# A nanobody against a putative Se/S carrier domain

A surface that mixes charged and nonpolar groups poses an awkward chemical problem. Covering its nonpolar side chains is favorable, but covering a nearby charge or backbone group strips away water that the binder must replace with a polar partner. Our example is a putative Se/S carrier protein-like domain-containing protein from Oscillospiraceae, possibly represented here by just one domain.

Target sequence: MGKSYLIIAKNTGQMMLVDKIMRDNGIKTEIVPAPPRPGMACTKAVKISDSGLSLGKQLLSEKKVEVNSIVADEALVLGAFINSKLN

Starting nanobody: QVQLQESGGGLVQAGGSLRLSCAASAALSSFSVMGWYRQAPGKERAAAAAATSGGLIYAADSVKGRFTISRDNAKNTVYLQMNSLKPEDTAVYYCAAVTRSDLNEMYWGQGTQVTVSS

The two are predicted to dock like this:
Amino acid sequence: MGKSYLIIAKNTGQMMLVDKIMRDNGIKTEIVPAPPRPGMACTKAVKISDSGLSLGKQLLSEKKVEVNSIVADEALVLGAFINSKLN
Amino acid sequence: QVQLQESGGGLVQAGGSLRLSCAASAALSSFSVMGWYRQAPGKERAAAAAATSGGLIYAADSVKGRFTISRDNAKNTVYLQMNSLKPEDTAVYYCAAVTRSDLNEMYWGQGTQVTVSS
Repeated sequence: MGKSYLIIAKNTGQMMLVDKIMRDNGIKTEIVPAPPRPGMACTKAVKISDSGLSLGKQLLSEKKVEVNSIVADEALVLGAFINSKLN
Repeated sequence: QVQLQESGGGLVQAGGSLRLSCAASAALSSFSVMGWYRQAPGKERAAAAAATSGGLIYAADSVKGRFTISRDNAKNTVYLQMNSLKPEDTAVYYCAAVTRSDLNEMYWGQGTQVTVSS
């Protein structure tokens, strides 16, 4: 299983739009829980594989969808772990 | 429910080594991250070392180069090798893990005492 990335949207509506954009363009997605973050408006994230990352970024740019962040799945979870916000 | 059980703590002289073990009640592949927290007397609990299932590693600056995290998937066990121990490493060490299925919940062991004497 290759690396995965989480697309962290600003809210649930944007998350669903991101999911649709990816799927409509042949990028497989999975909706997964997002790690807790301060000021978090959406508890879910769109997960894509590394193979879809470049196209996914291009699609979001072309459609003017500015998400909060796109992060490596493991880096995000590791960061949440070491800051003990998951307690 | 995931259960984590630490072992291997004890008393050791400064400069010595200990290896902590954390046995999990589930396959290690079910966790996105596992690691070790420690709580020294009068201090807040803090992460010492952690690793993701994909091999991304964290070590606190105070333990870099001295502590190494590893795993044995066949035994569902994560290890913390602690070398060049110092009195300031004295703490209760807790194994902790986050499952792939619930990134919002952290599982904890009951803790094992490590005491480093001069």

Every structure and binding effect described here is computed, and none has been measured. Residues are numbered sequentially along each chain, not by an antibody scheme. Each variant is made from, and compared with, the best design so far, called the template. All mutations are in the nanobody.

## The binding loops

The first template is the starting nanobody, which has no reliably modelled position on the target.

Variant 1 combines Ile57→Thr in CDR2 with Asn104→Ser in CDR3 and is predicted to bind about as well as the template. Both new side chains are small and carry a hydroxyl, but no dependable complex emerges, so we cannot assign them partners. The template stays.

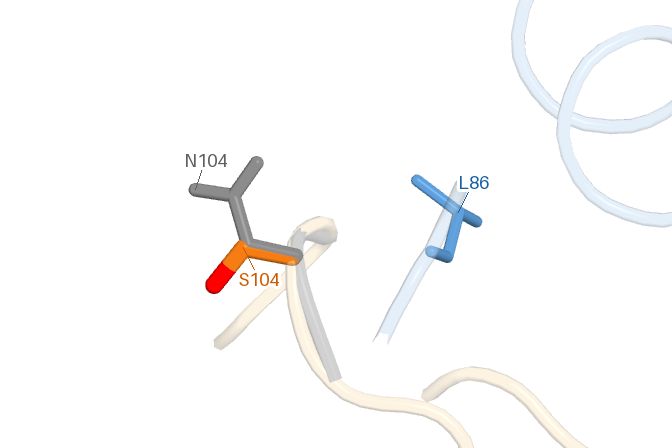
Asn104→Ser near target Leu86, with the old side chain in gray, the new one in orange and the target in blue. The close-ups each come from a single predicted structure, whose polar contacts are dashed; only those that persist from model to model count as bonds in the text.

Variant 2 pairs Leu103→Tyr with Asn104→Ser, both in CDR3, and predicted binding is essentially unchanged. Tyrosine offers a ring and a hydrogen-bonding group, yet the nanobody's placement remains uncertain. Neither mutation is kept.

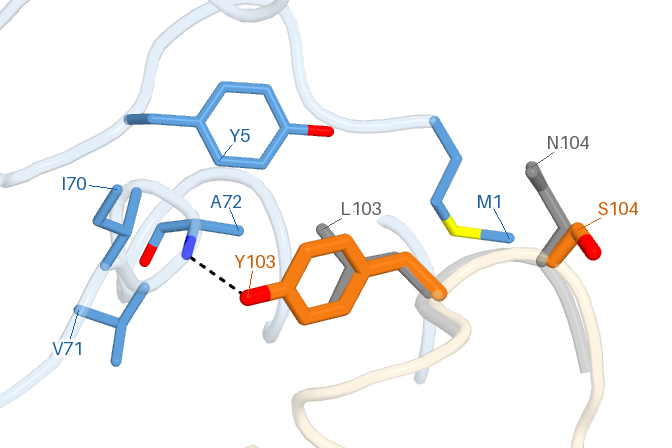
Leu103→Tyr and Asn104→Ser with target Met1, Tyr5, Ile70, Val71 and Ala72.

With Ser32→Trp in CDR1 and Ser53→Trp in CDR2, variant 3 is predicted to bind neither better nor worse. Tryptophans can bury a lot of surface, but these do not settle the nanobody on a site, and they are dropped.

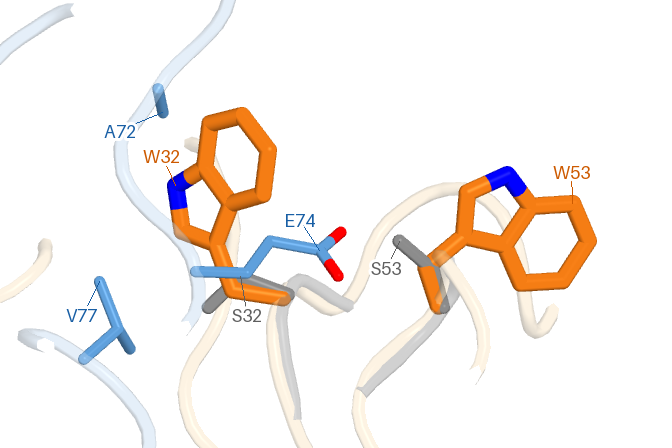
Ser32→Trp and Ser53→Trp with target Ala72, Glu74 and Val77.

Variant 4, carrying Val33→Trp in CDR1 and Leu56→His in CDR2, is predicted to bind worse. One position gains bulk and the other polarity. Without a trustworthy complex before or after, contacts cannot explain the loss, and the starting design remains the template.

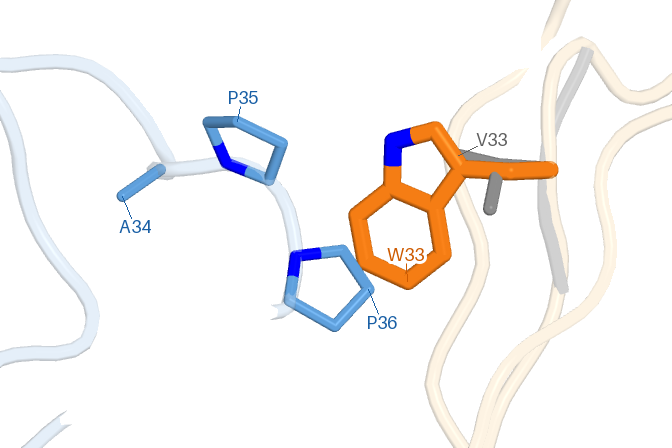
Val33→Trp with target Ala34, Pro35 and Pro36.

Variant 5 brings together Ser32→Leu, Thr52→Ser, Leu103→Tyr and Glu105→Arg, and it is predicted to bind better. A well-defined complex now appears. In CDR1, Leu32 rests against Asp73, Glu74 and Val77 of a target helix. In CDR2, Ser52 hydrogen-bonds to Glu74. In CDR3, Tyr103 lies against target Leu6, Val32, Pro35 and Val77 and hydrogen-bonds to Asp73, while Arg105 only grazes Asn87.

Tyrosine plausibly suits this spot because its ring covers nonpolar surface while its hydroxyl can satisfy a carboxylate. It made no evident difference in variant 2, however, so credit belongs to the combination. All four mutations enter the template.

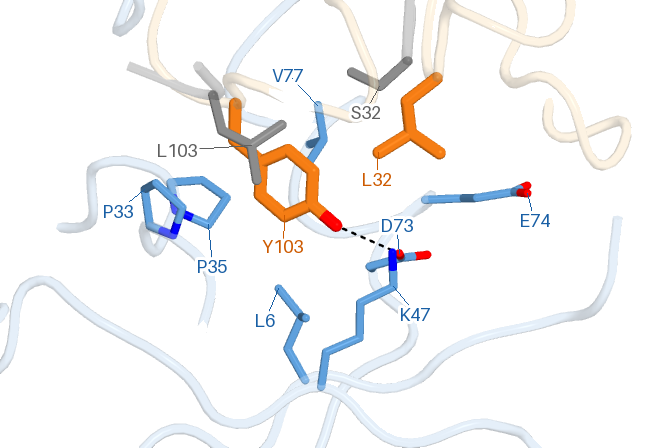
Leu103→Tyr and Ser32→Leu with target Leu6, Pro33, Pro35, Lys47, Asp73, Glu74 and Val77.

## The helical face, from Asp73 to Ile82

Variant 6 introduces Leu32→His and Gly35→Trp in CDR1 and is predicted to bind much worse. The defined complex is lost. Leu32 covered target Val77 and its acidic neighbors, a job that a polar ring may do poorly. Gly35 lay just within reach of target Phe81, where tryptophan may have no room. Either mutation could be responsible, and both are discarded.

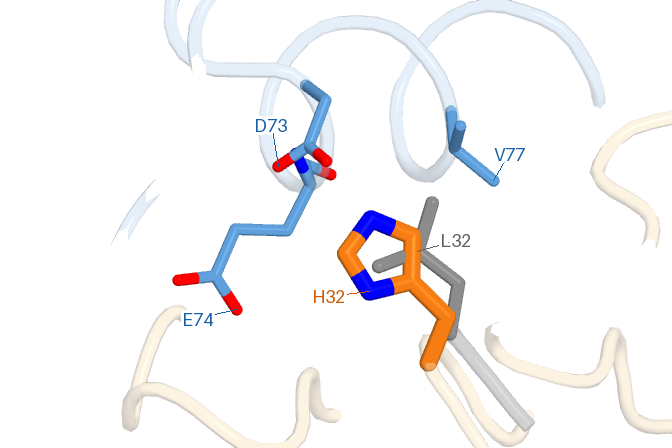
Leu32→His with target Asp73, Glu74 and Val77.

Variant 7 installs phenylalanine through Ser52→Phe, Leu56→Phe, Tyr58→Phe and Tyr103→Phe, and predicted binding is far worse. The model can no longer place the nanobody reliably. In the template, Leu56 touches target Glu74 and Ala75, and Tyr58 touches Ile82. The likelier trouble lies at positions 52 and 103, where phenylalanine cannot supply the hydrogen bonds to Glu74 and Asp73. Burying carboxylates without partners is generally costly, though this variant cannot isolate that effect. The template is retained.

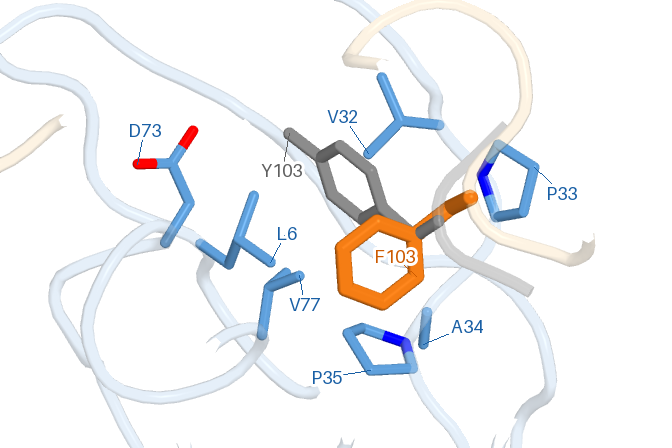
Tyr103→Phe with target Leu6, Val32, Pro35, Asp73 and Val77.

Val33→Gly and Ser52→Asn make variant 8, which is also predicted to bind much worse. Again no dependable complex remains. Val33 sat against target Val77, Leu78 and Phe81, so removing its side chain probably leaves a gap over the helix's nonpolar face. Asparagine can donate hydrogen bonds, but it is longer than serine and may meet Glu74 awkwardly. Val33 and Ser52 stay.

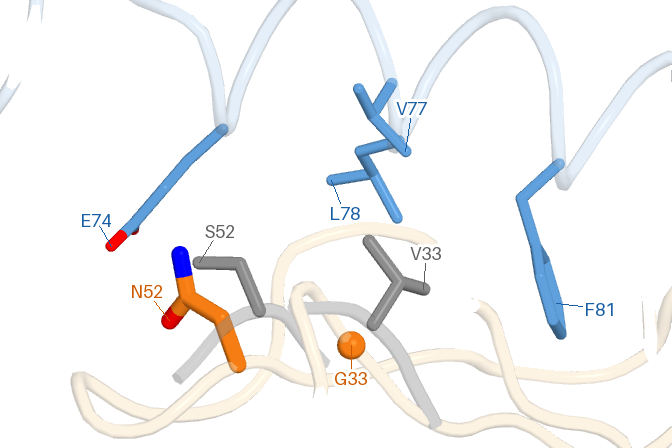
Val33→Gly and Ser52→Asn with target Glu74, Val77, Leu78 and Phe81.

Variant 9 has Ser30→Arg in CDR1 and Tyr58→Phe in CDR2, and it is predicted to bind better. Position 30 makes no lasting contact before or after, and Phe58 leans on target Ile82 as tyrosine did. The contacts therefore do not explain the gain. Shedding a hydroxyl might suit a nonpolar partner, or arginine might be drawn from a distance to the acidic patch. Both mutations are carried forward, which also shows that Phe58, present in variant 7, is compatible with the modelled interface.

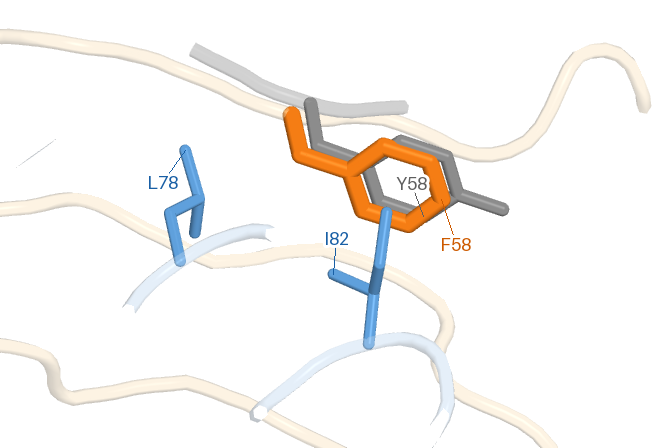
Tyr58→Phe with target Leu78 and Ile82.

For variant 10, with Gly35→Asn and Ala50→Met, the prediction is much worse binding. The nanobody loses its defined position. Ala50 contacted target Phe81 and Gly35 skimmed the same residue. These small residues probably leave space for the target's ring, which longer side chains would fill. The template is unchanged.

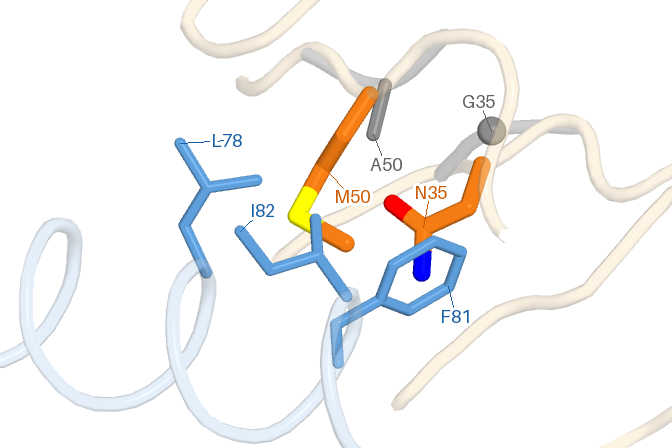
Ala50→Met and Gly35→Asn with target Leu78, Phe81 and Ile82.

Variant 11 combines Leu32→Val, Leu56→Phe, Tyr103→Arg and Tyr107→Leu and is predicted to bind worse. Here a complex survives for inspection. The shorter Val32 keeps target Glu74 and Val77 but no longer reaches Asp73. Phe56 picks up Lys3 and Ala72 while giving up Leu78. Position 107 has no lasting contact in either form.

Arg103 forms a salt bridge with Asp73 but loses the tyrosine's packing against target Leu6, Val32, Pro35 and Val77. The hydrogen bonds to Glu74 from Ser52, Ser53 and the Gly54 backbone also disappear. The ion pair apparently cannot repay these losses, and the variant is set aside.

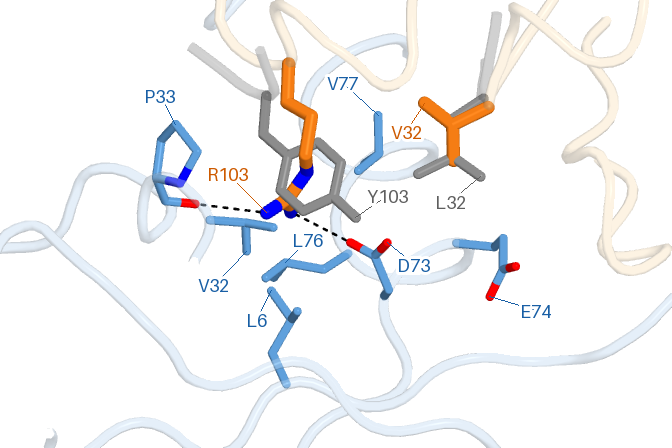
Tyr103→Arg and Leu32→Val with target Leu6, Val32, Asp73, Glu74 and Val77.

## The proline-rich loop, the chain end and the neighboring helix

Variant 12 pairs Ser53→Asn with Asn104→Ser and is predicted to bind far better. Position 53 gives up its hydrogen bond to target Glu74, and the asparagine merely brushes Met1 and Glu74. The larger changes are in CDR3. Asn104 hydrogen-bonded to the backbone of target Ala34, whereas Ser104 sits against Pro33 and uses its own backbone to bond with Asn87. Nearby, Asp102 now contacts Pro33, the Tyr103 backbone bonds to the Pro33 backbone, and the Arg100 backbone bonds to Lys47.

A smaller residue at 104 may let CDR3 settle closer to the target, although the effect of Asn53 cannot be separated out. Asn104→Ser brought no evident gain in variants 1 and 2, so any benefit probably depends on the surrounding interface. Both mutations join the template.

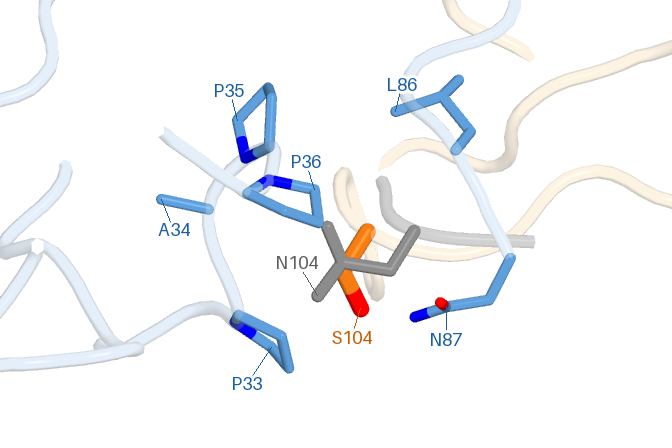
Asn104→Ser with target Pro33, Ala34, Pro35, Pro36, Leu86 and Asn87.

Variant 13 carries Leu32→Arg and Arg105→Asn, and predicted binding becomes far worse. Arg32 forms a salt bridge with target Asp73 and still touches Val77, but loses Glu74. Asn105 gives up the arginine's faint contacts with Leu86 and Asn87. Although Phe58 gains Leu78, CDR3 loosens: Val98 leaves Val77, Asp102 leaves Pro33, and Arg100 loses its bond to Lys47. As in variant 11, a new salt bridge to Asp73 accompanies losses elsewhere, perhaps because arginine disturbs the close fit. Neither mutation is kept.

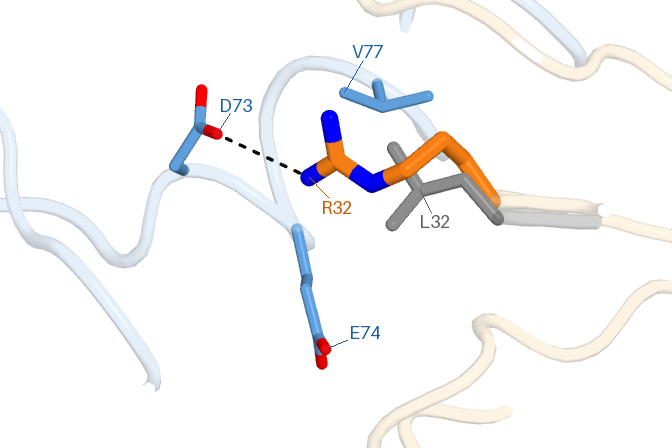
Leu32→Arg with target Asp73, Glu74 and Val77.

With Gly35→Ser and Asp102→Pro, variant 14 is predicted to bind much worse. No reliable complex is left. Even serine may crowd target Phe81, which Gly35 only just reached. Proline, replacing a residue that lay against target Pro33, restricts the backbone and could reshape CDR3. The two explanations cannot be told apart, and the template stands.

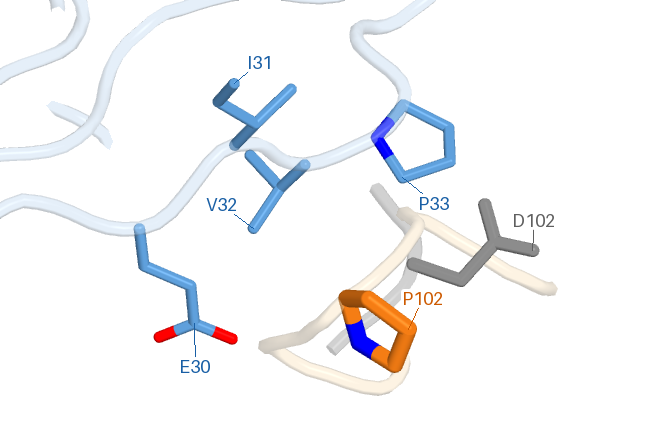
Asp102→Pro with target Glu30, Ile31, Val32 and Pro33.

Variant 15 combines Gly35→Trp with Met106→Trp and is predicted to bind far worse. Its placement becomes uncertain too. Met106 in CDR3 nestled against target Phe81 and Leu86 and made a backbone hydrogen bond with Asn87. Rigid indole rings at both positions would probably crowd Phe81. Gly35 and Met106 are retained.

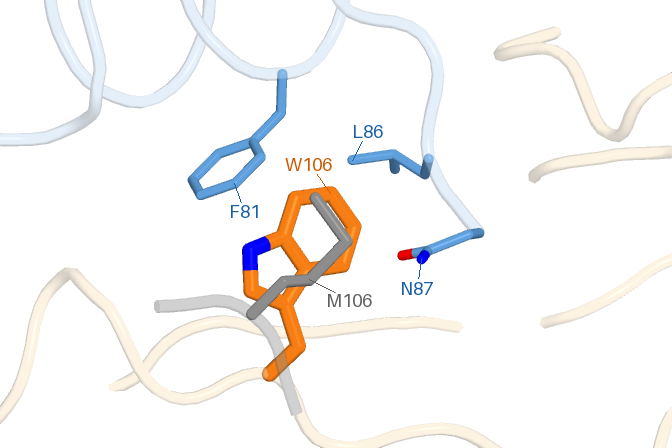
Met106→Trp with target Phe81, Leu86 and Asn87.

Variant 16 restores two starting residues, Asn53→Ser and Tyr103→Leu, and the prediction is much worse binding. Ser53 regains its hydrogen bond to target Glu74, and Leu103 still touches Leu6, Val32, Pro35 and Val77. However, the tyrosine's hydrogen bonds to Asp73, Lys47 and the Pro33 backbone are gone, as is the bond from Arg100 to Lys47. This suggests that nonpolar contact alone is not enough at 103, though position 53 may contribute to the loss. Both reversions are rejected.

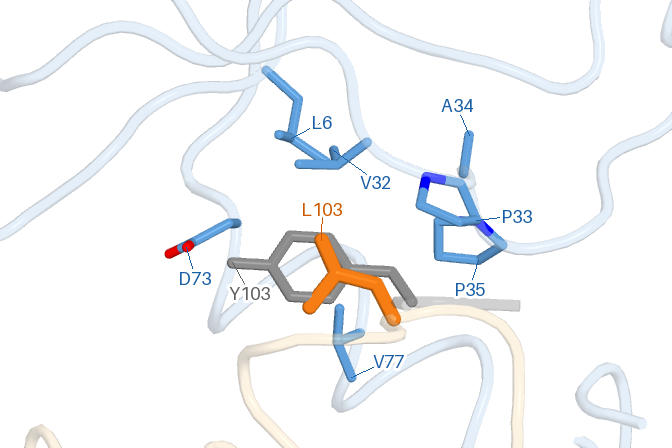
Tyr103→Leu with target Leu6, Val32, Pro33, Pro35, Asp73 and Val77.

## What the target asks of a binder

The best design is variant 12, which is predicted to bind far better than the start and has a well-defined modelled interface. It carries Ser30→Arg, Ser32→Leu, Thr52→Ser, Ser53→Asn, Tyr58→Phe, Leu103→Tyr, Asn104→Ser and Glu105→Arg.

Final nanobody: QVQLQESGGGLVQAGGSLRLSCAASAALSRFLVMGWYRQAPGKERAAAAAASNGGLIFAADSVKGRFTISRDNAKNTVYLQMNSLKPEDTAVYYCAAVTRSDYSRMYWGQGTQVTVSS

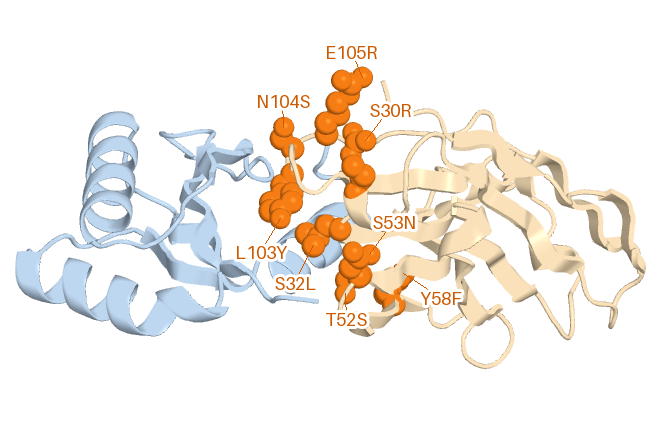
The final complex, with the target in pale blue, the nanobody in pale orange and the side chains that differ from the start as orange spheres.

Since every variant changes several residues, preferences at single positions are inferences. Over target Val77, Leu78, Phe81 and Ile82, the predictions favor a close nonpolar cover from nanobody Leu32, Val33, Leu56, Phe58, Val98 and Met106. Around Phe81 they favor small residues, with Gly35, Ala50 and Ala96 leaving room for the ring. The framework contributes too: Ala47 meets Ile82, and Tyr37 lies against Phe81 and hydrogen-bonds to its backbone and to Ser84.

At the acidic end of the helix, the predictions favor neutral hydrogen-bond donors. Ser52 and the Gly54 backbone serve target Glu74, while Tyr103 serves Asp73 and Lys47 and also covers the adjoining nonpolar patch. A small Ser104 accompanies a CDR3 whose backbone bonds to target Pro33, Lys47 and Asn87. Asn87 ends the sequence modelled, so its contacts could differ in a longer protein.

The predictions argue against adding bulk near Phe81, removing the Val33 side chain, or losing the hydroxyls at 52 and 103. They also discourage placing arginine at 32 or 103 to pair with Asp73, since the favored designs meet that charge while preserving the packing around it.